How can a binder bury the greasy side chains of a strand and a helix while accommodating the glutamates and lysines among them? That is the problem this site on the IroE protein of Cytobacillus poses for a nanobody. All structures and changes in binding described here are computer predictions, not laboratory measurements.

Target sequence: MMGDGKVLHGEIQQWTVHSKTKQDYVISIHMPESPPPPEGYGVLYVLDGDAYFQLIKEVIRLQAKRSAKTGVSEVIIVGIGYGAKDFHSRRVFDFTPPAESDQLPLRPDGSAWGDTGGAEQFYNFIDYELKPAINKEFPVNQENQSLFGHSLGGLFTLMTMMKNPTSYQAYFACSPSIWWNGEALMQEVPAFMERFEQRHENLDIRLFLAAGGDEKEHLLIAVRKYYEKINEMEQLSVIYKEIEGENHASIIPTVLSTGLRFLR

Starting nanobody: QVQLVESGGGVVQPGRSLRLSCAASGFAIILYSMGWYRQAPGKQRELVASIGIFFGRTNYADSVKGRFTISRDNSKNTMYLQMNSLKPEDTAVYYCAKENLLRPGVIDYWGQGTQVTVSS

Co-folded model of the target and the binder:
């Protein structure tokens, strides 16, 4: 453990998890070095764990050493990935609601999106199985849970918040694919706003939205439209950062420090 | 939809070994506390061994400690009980059990059971 030099094997634990959705997940967990606060550790769930788990872990490791200055705290990090080979097709299914095929443009390389519509099952796996198991096994603060997602994972992050905003206390949606399926997510916004107003007077729910200034126009228009609508809600703390010079591929490292401070 | 299917039981002589398997479907075994229970004729069902979530903390009944080993293979979604140095007192129907995620000690599902008979 101590002094072996291999971070992945020394401080990171991974498990293959079979789920009801017919998809196996590789769940990566990193435990903080410090003992838990009296209230327990915060938990950050990282979608696309194959791509982002290691990056986010290292940014937190570096900045949490100086938590008073950086505003970034040690948390349990839970990466939700698939393993190496078919990561892209699995994420499309898990992160999207059902879509009509004529509502989806082709990918930039001309290929189709493949299977879609698994988002409800994926939400249920996380909310009814993974999160409760994490909460039971580890000394967690159930009032300090956060979700991170990029692109289609950002879409899923927003869908999660709108479905049940108390699932997490903070949401980090980076370049969310709100354009998906003719911006179908926008059709759900009025009902979400009504439900949130009726049920949540003193909730501390936070949303950090980010996008690169060089993202495709239809993505930026959709994100700005979403932000303008959601920002009308006084009881939801929303921040939007549009970073000049960043694109869909380059945005995440640029916004991590800011996003992580906002999550707590 | 949840199923627990035990196998590996049989008739063996004292001092021999058996390995029980519990194939699980409908849920991910790593996310739950799982256990082996046994019931001898005319007796109440008793815990033999249990294995916890993720890191797999194990517990054993005093009567089997040092002889039985509970384990699991997450890639096969299967739990095992390696039973060494079997005694006639180990004769029972052995059941695989899935503990409720939110209510410790409450069993959600039982397997159908597999018979283990230790006799000369």
């Amino acid at each position: 453990m101590m002094g072996d030099g291999k971070v992945l094997h020394g401080e990171i634990q991974q498990w293959t998890v079979h789920s009801k959705t017919k998809q196996d997940y590789v769940i990566s967990i990193h435990m903080p070095e410090s003992p838990p606060p009296p209230e327990g550790y915060g938990v950050l769930y990282v979608l696309d764990g194959d791509a982002y788990f290691q990056l986010i872990k290292e940014v937190i490791r570096l900045q949490a050493k100086r938590s008073a200055k950086t505003g970034v705290s040690e948390v349990i990090i839970v990466g939700i990935g698939y393993g190496a080979k078919d990561f892209h097709s699995r994420r499309v299914f898990d992160f999207t609601p059902p879509a009509e095929s004529d509502q989806l443009p082709l990918r930039p390389d001309g290929s189709a999106w493949g299977d879609t519509g698994g988002a409800e099952q994926f939400y249920n796996f996380i909310d009814y199985e993974l999160k409760p198991a994490i909460n039971k096994e580890f000394p967690v603060n159930q009032e300090n849970q956060s979700l991170f997602g990029h692109s289609l994972g950002g879409l899923f992050t927003l869908m999660t918040m709108m479905k049940n905003p108390t699932s997490y206390q903070a949401y980090f949606a980076c370049s969310p694919s709100i354009w998906w399926n003719g911006e179908a997510l926008m059709q759900e916004v009025p009902a979400f706003m009504e439900r949130f107003e009726q049920r949540h007077e003193n909730l501390d729910i936070r949303l950090f939205l980010a996008a690169g200034g060089d993202e495709k126009e239809h993505l930026l228009i959709a994100v700005r439209k979403y932000y303008e609508k959601i920002n009308e809600m006084e009881q939801l703390s929303v921040i939007y950062k549009e970073i000049e010079g960043e694109n869909h591929a380059s945005i995440i490292p640029t916004v991590l420090s800011t996003g992580l401070r906002f999550l707590r | 939809q949840v199923q627990l299917v035990e196998s590996g039981g049989g008739v063996v002589q004292p001092g021999r070994s058996l390995r029980l398997s519990c194939a699980a479907s409908g849920f991910a075994i790593i996310l739950y506390s799982m256990g082996w229970y046994r019931q001898a004729p005319g007796k109440q069902r008793e815990l033999v061994a249990s294995i916890g979530i993720f890191f797999g903390r194990t517990n054993y009944a005093d009567s089997v400690k040092g002889r039985f080993t509970i384990s699991r293979d997450n890639s096969k979604n299967t739990m095992y009980l390696q039973m060494n140095s079997l005694k006639p007192e180990d004769t029972a129907v052995y059941y695989c059990a899935k503990e409720n995620l939110l209510r410790p000690g409450v069993i959600d599902y039982w397997g159908q059971g597999t018979q283990v008979t230790v006799s000369s």

Numbering runs sequentially along each chain and follows no antibody convention. Each round mutates the incumbent, the best nanobody so far.

## Round 1: Position 55

Problem: Phe55, in CDR2, rests against the target's Gln13, Trp15 and Phe138. What does leucine in place of Phe55 do?

Solution: The variant ranks far higher and becomes the incumbent. Leu55 leaves target Gln13, keeps Trp15 and Phe138, and adds Gly5, Lys6, Val7 and Glu137, with a backbone hydrogen bond to the last. Binder Phe54 loses target Phe138, and binder Ser75 loses its hydrogen bond to target His18. The smaller, branched side chain probably fits better beside the target's N-terminal loop.

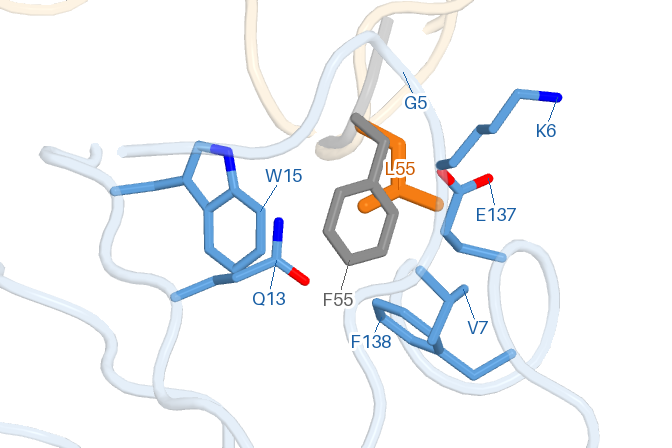
Leucine (orange) in place of Phe55 (gray), with target residues including Val7, Trp15, Glu137 and Phe138 in blue. Dashes in these pictures mark polar contacts in a single prediction; the description keeps to bonds found in a majority of the models.

## Round 2: Position 54

Problem: In CDR2, Phe54 contacts target Trp15, Ile29, Ala133, Ile134 and Glu137, and its backbone hydrogen-bonds to Trp15. How does leucine in place of Phe54 fare?

Solution: It ranks about level, so Phe54 stays. Leucine keeps the hydrogen bond and touches target Trp15, Glu137 and Phe138, while binder Leu55 loses Trp15. A fairly large hydrophobe apparently suffices.

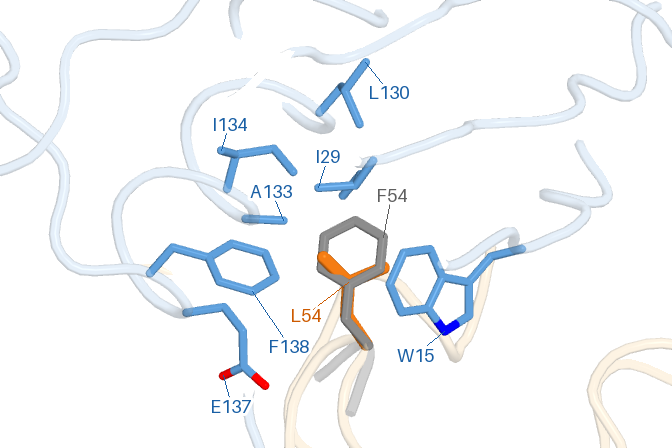
Leucine in place of Phe54, with target Trp15, Ile29, Glu137 and Phe138.

## Round 3: Position 32

Problem: Tyr32, in CDR1, hydrogen-bonds to Glu129 on the target's helix. What happens with tryptophan in place of Tyr32?

Solution: The variant is predicted to bind more weakly. Tryptophan only grazes Glu129, and packing shifts around binder Leu31, Leu55 and Leu101. The indole can donate a hydrogen bond, but probably not from where the hydroxyl sits.

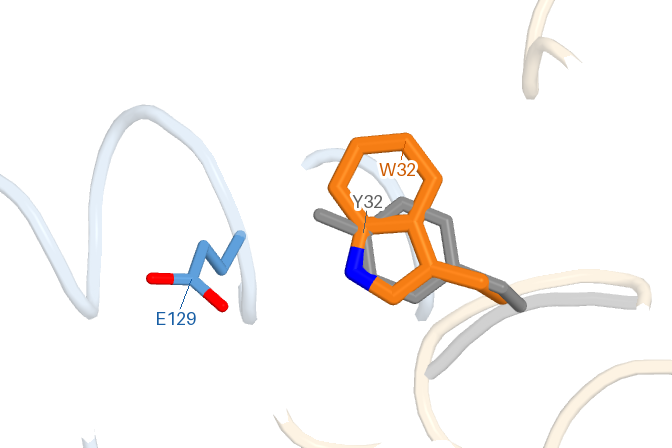
Tryptophan in place of Tyr32, with target Glu129.

## Round 4: Position 32

Problem: Tyr32 bonds to target Glu129, and threonine also carries a hydroxyl. What follows from threonine in place of Tyr32?

Solution: This design ranks far lower. Threonine has no consistent contact with the target, and binder Leu55 loses target Trp15. The side chain is likely too short to span the gap.

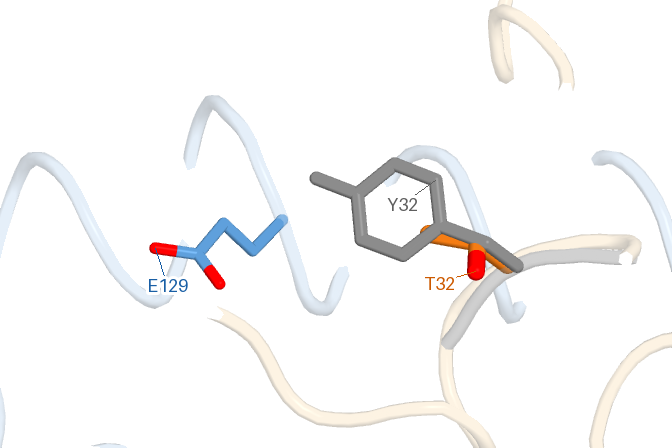
Threonine in place of Tyr32, with target Glu129.

## Round 5: Position 102

Problem: Leu102, in CDR3, brushes target Pro132. What is the effect of asparagine in place of Leu102?

Solution: Predicted binding hardly changes, and leucine stays. Asparagine meets Pro132 just as lightly, which suggests a peripheral position where polarity matters little.

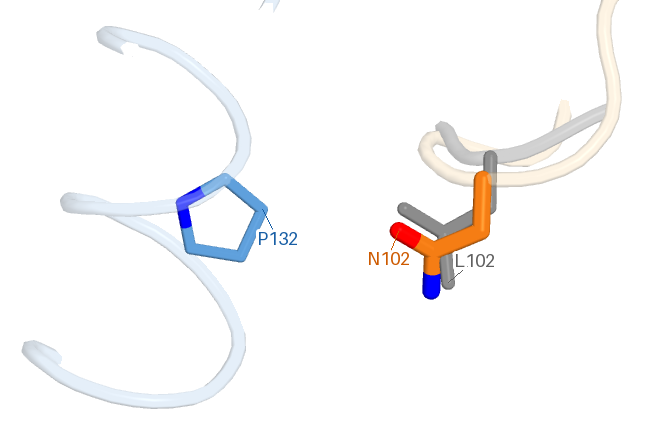
Asparagine in place of Leu102, with target Pro132.

## Round 6: Position 54

Problem: Phe54 bridges target strand residues Trp15 and Ile29 and helix residues Ala133, Ile134 and Glu137. How does valine in place of Phe54 compare?

Solution: The mutation is expected to hurt badly. No reliable bound arrangement emerges, so its contacts are unknown. Since leucine is tolerated, valine may be too short, or may branch too near the backbone.

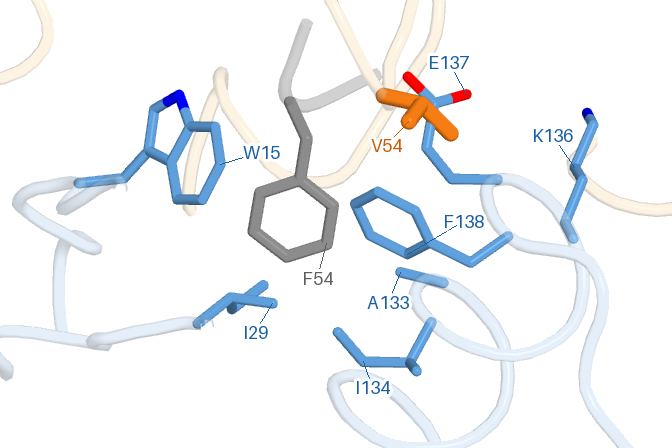
Valine in place of Phe54, laid onto the incumbent's pose, with target Trp15, Ile29 and Ile134.

## Round 7: Position 28

Problem: Ala28, in CDR1, lies against target Val17 and His18. What does threonine in place of Ala28 do?

Solution: It ranks lower. Threonine keeps Val17 and hydrogen-bonds to the His18 backbone, while binder Asn74 gains a bond to the backbone of target Thr16. These contacts do not explain the decline, though crowding or the cost of burying a hydroxyl might.

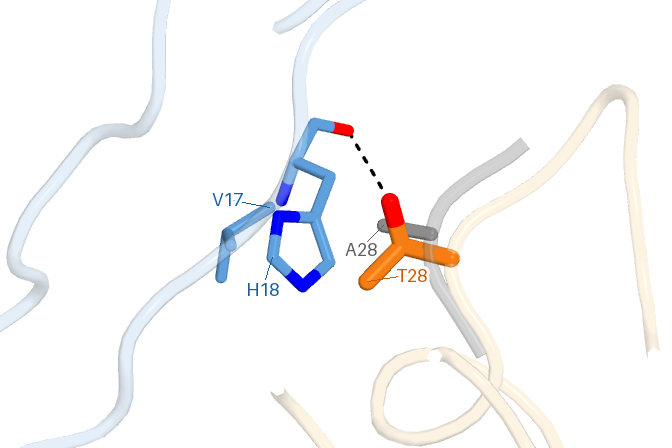
Threonine in place of Ala28, with target Val17 and His18.

## Round 8: Position 101

Problem: Leu101, in CDR3, covers target Pro132 and Ala133, and its backbone hydrogen-bonds to Lys136. What about glutamate in place of Leu101?

Solution: This nanobody is predicted to bind more weakly. The packing and the bond vanish, leaving a faint contact with Lys136 and no salt bridge. A carboxylate probably suits the nonpolar patch poorly.

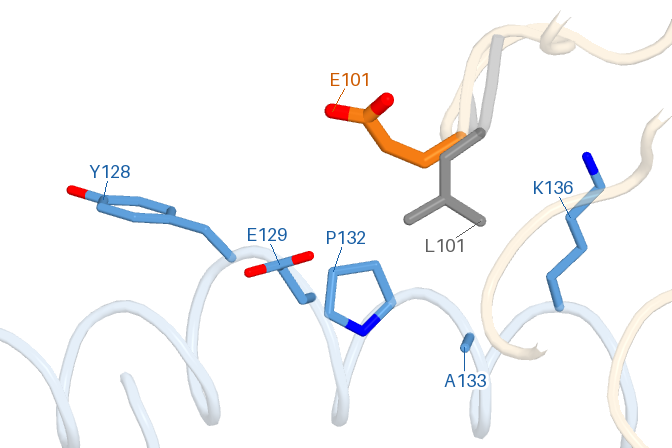
Glutamate in place of Leu101, with target Pro132, Ala133 and Lys136.

## Round 9: Position 31

Problem: Leu31, in CDR1, sits among target Val17, Glu129 and Ala133. How does tyrosine in place of Leu31 fare?

Solution: It ranks far lower. The prediction cannot place this nanobody with confidence, but the ring may be too bulky for the space between strand and helix.

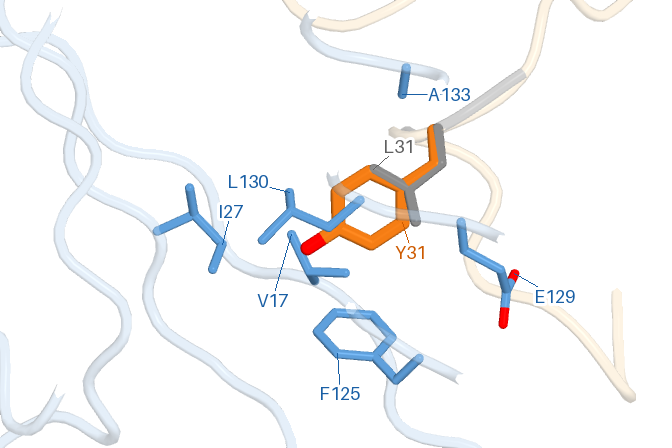
Tyrosine in place of Leu31, laid onto the incumbent's pose, with target Val17, Glu129 and Ala133.

## Round 10: Position 31

Problem: Asparagine is polar and close in size to the leucine that meets target Val17, Glu129 and Ala133. What happens with asparagine in place of Leu31?

Solution: The variant is predicted to bind much more weakly, again with no dependable structure. Together with the tyrosine result, this suggests that the position needs both moderate size and nonpolar character.

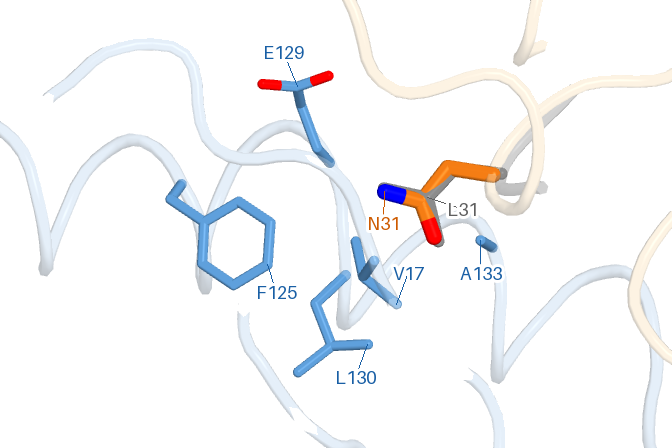
Asparagine in place of Leu31, laid onto the incumbent's pose, with target Val17, Glu129 and Ala133.

## Round 11: Position 32

Problem: Tyr32 offers target Glu129 a hydrogen bond from a six-membered ring. How does histidine in place of Tyr32 compare?

Solution: The mutation is expected to hurt. Histidine merely skims Glu129. Binder Leu31 gains target Phe125 and Leu130, while binder Leu55 loses target Phe138. The smaller ring probably leaves its donor short of the carboxylate.

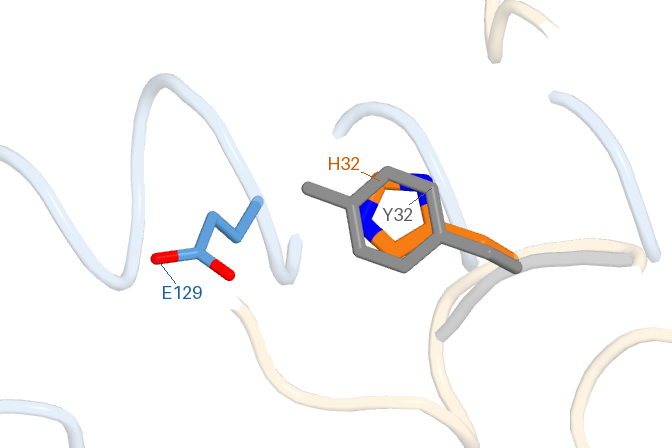
Histidine in place of Tyr32, with target Glu129.

## Round 12: Position 32

Problem: Tyr32 is a neutral partner for the negatively charged target Glu129. What does arginine in place of Tyr32 do?

Solution: It ranks far lower. Arginine makes only glancing contact with target Tyr128 and Glu129, forming no salt bridge, and binder Leu55 loses target Gly5 and Lys6. Donor placement seems to matter more here than opposite charge.

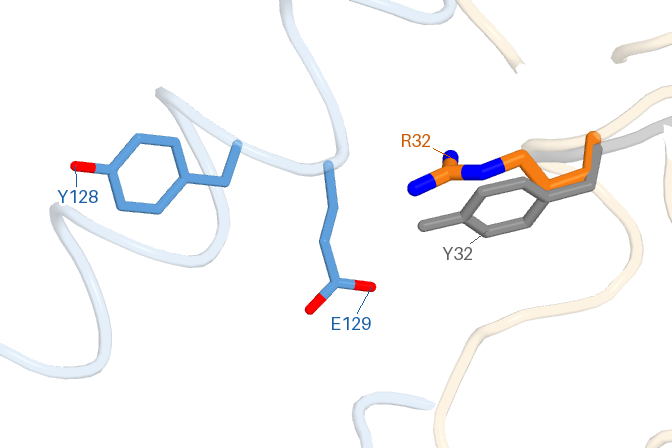
Arginine in place of Tyr32, with target Tyr128 and Glu129.

## Round 13: Position 57

Problem: Arg57, in CDR2, leans on target Gly5 and hydrogen-bonds to its backbone. What follows from histidine in place of Arg57?

Solution: The ranking is essentially unchanged, and arginine stays. Histidine loses the bond and lightly touches target Gly5 and Lys6. That bond presumably adds little, perhaps because water competes for it.

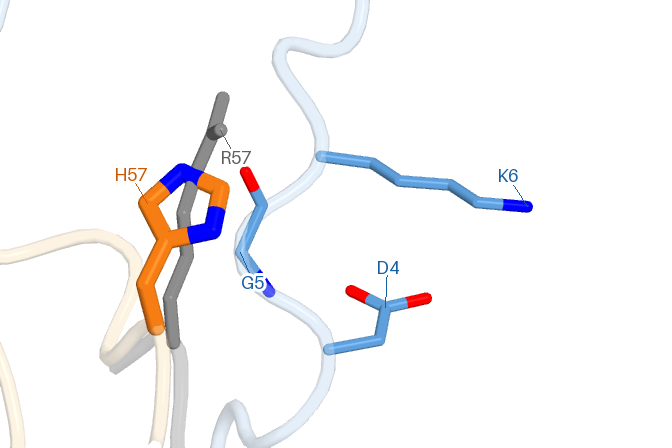
Histidine in place of Arg57, with target Asp4, Gly5 and Lys6.

## Round 14: Position 30

Problem: Ile30, in CDR1, presses against target Trp15 and Val17. What is the effect of valine in place of Ile30?

Solution: The variant is predicted to bind more tightly and becomes the incumbent. Valine keeps both contacts, and the binder's framework residue Asn74 now touches target Thr16. Removing one carbon may let the nanobody settle closer to the strand.

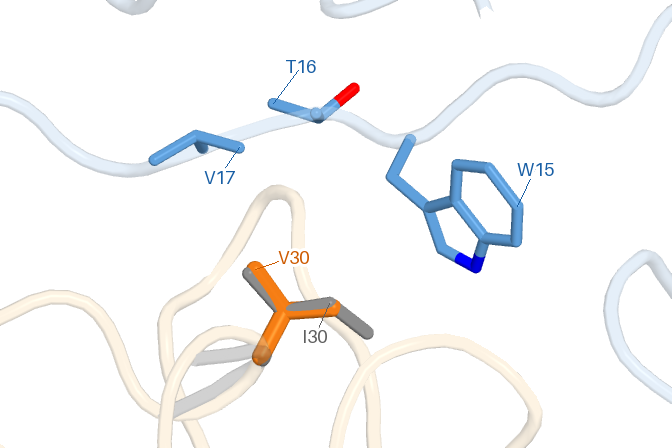
Valine in place of Ile30, with target Trp15, Thr16 and Val17.

## What this target wants

The best design overall carries leucine in place of Phe55 and valine in place of Ile30. It ranks far higher than the start, and its interface is predicted with confidence.

Final nanobody: QVQLVESGGGVVQPGRSLRLSCAASGFAIVLYSMGWYRQAPGKQRELVASIGIFLGRTNYADSVKGRFTISRDNSKNTMYLQMNSLKPEDTAVYYCAKENLLRPGVIDYWGQGTQVTVSS

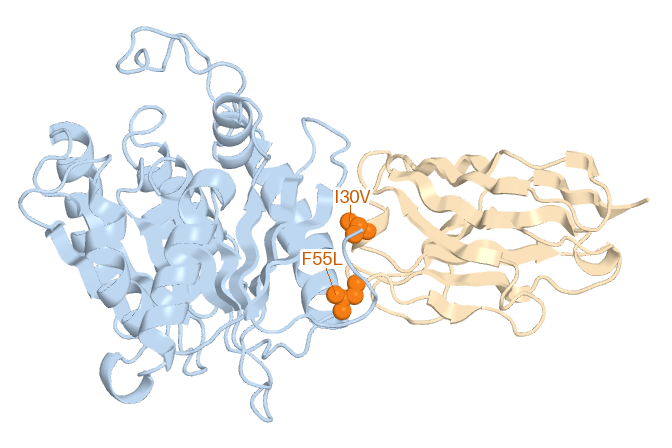
The whole final complex, with the target pale blue, the binder pale orange, and binder side chains Val30 and Leu55 as orange spheres.

The predictions favor a nonpolar core of closely fitted side chains. On the binder, small Ala28 and Val30 follow the target's strand, Leu31 and Phe54 bridge strand and helix, Leu55 reaches the N-terminal loop, and Leu101 covers a nonpolar patch of helix. Leucine serves about as well at position 54. The polar contact that appears most important joins binder Tyr32 to target Glu129, and none of the replacements tried preserves that bond. Binder positions 57 and 102 each tolerate the one mutation tried.

The predictions disfavor extra bulk at binder positions 28, 30 and 55, tyrosine or asparagine at 31, and shrinking 54 to valine. They also weigh against adding a charge at 32 or 101 merely because an opposite charge lies nearby on the target.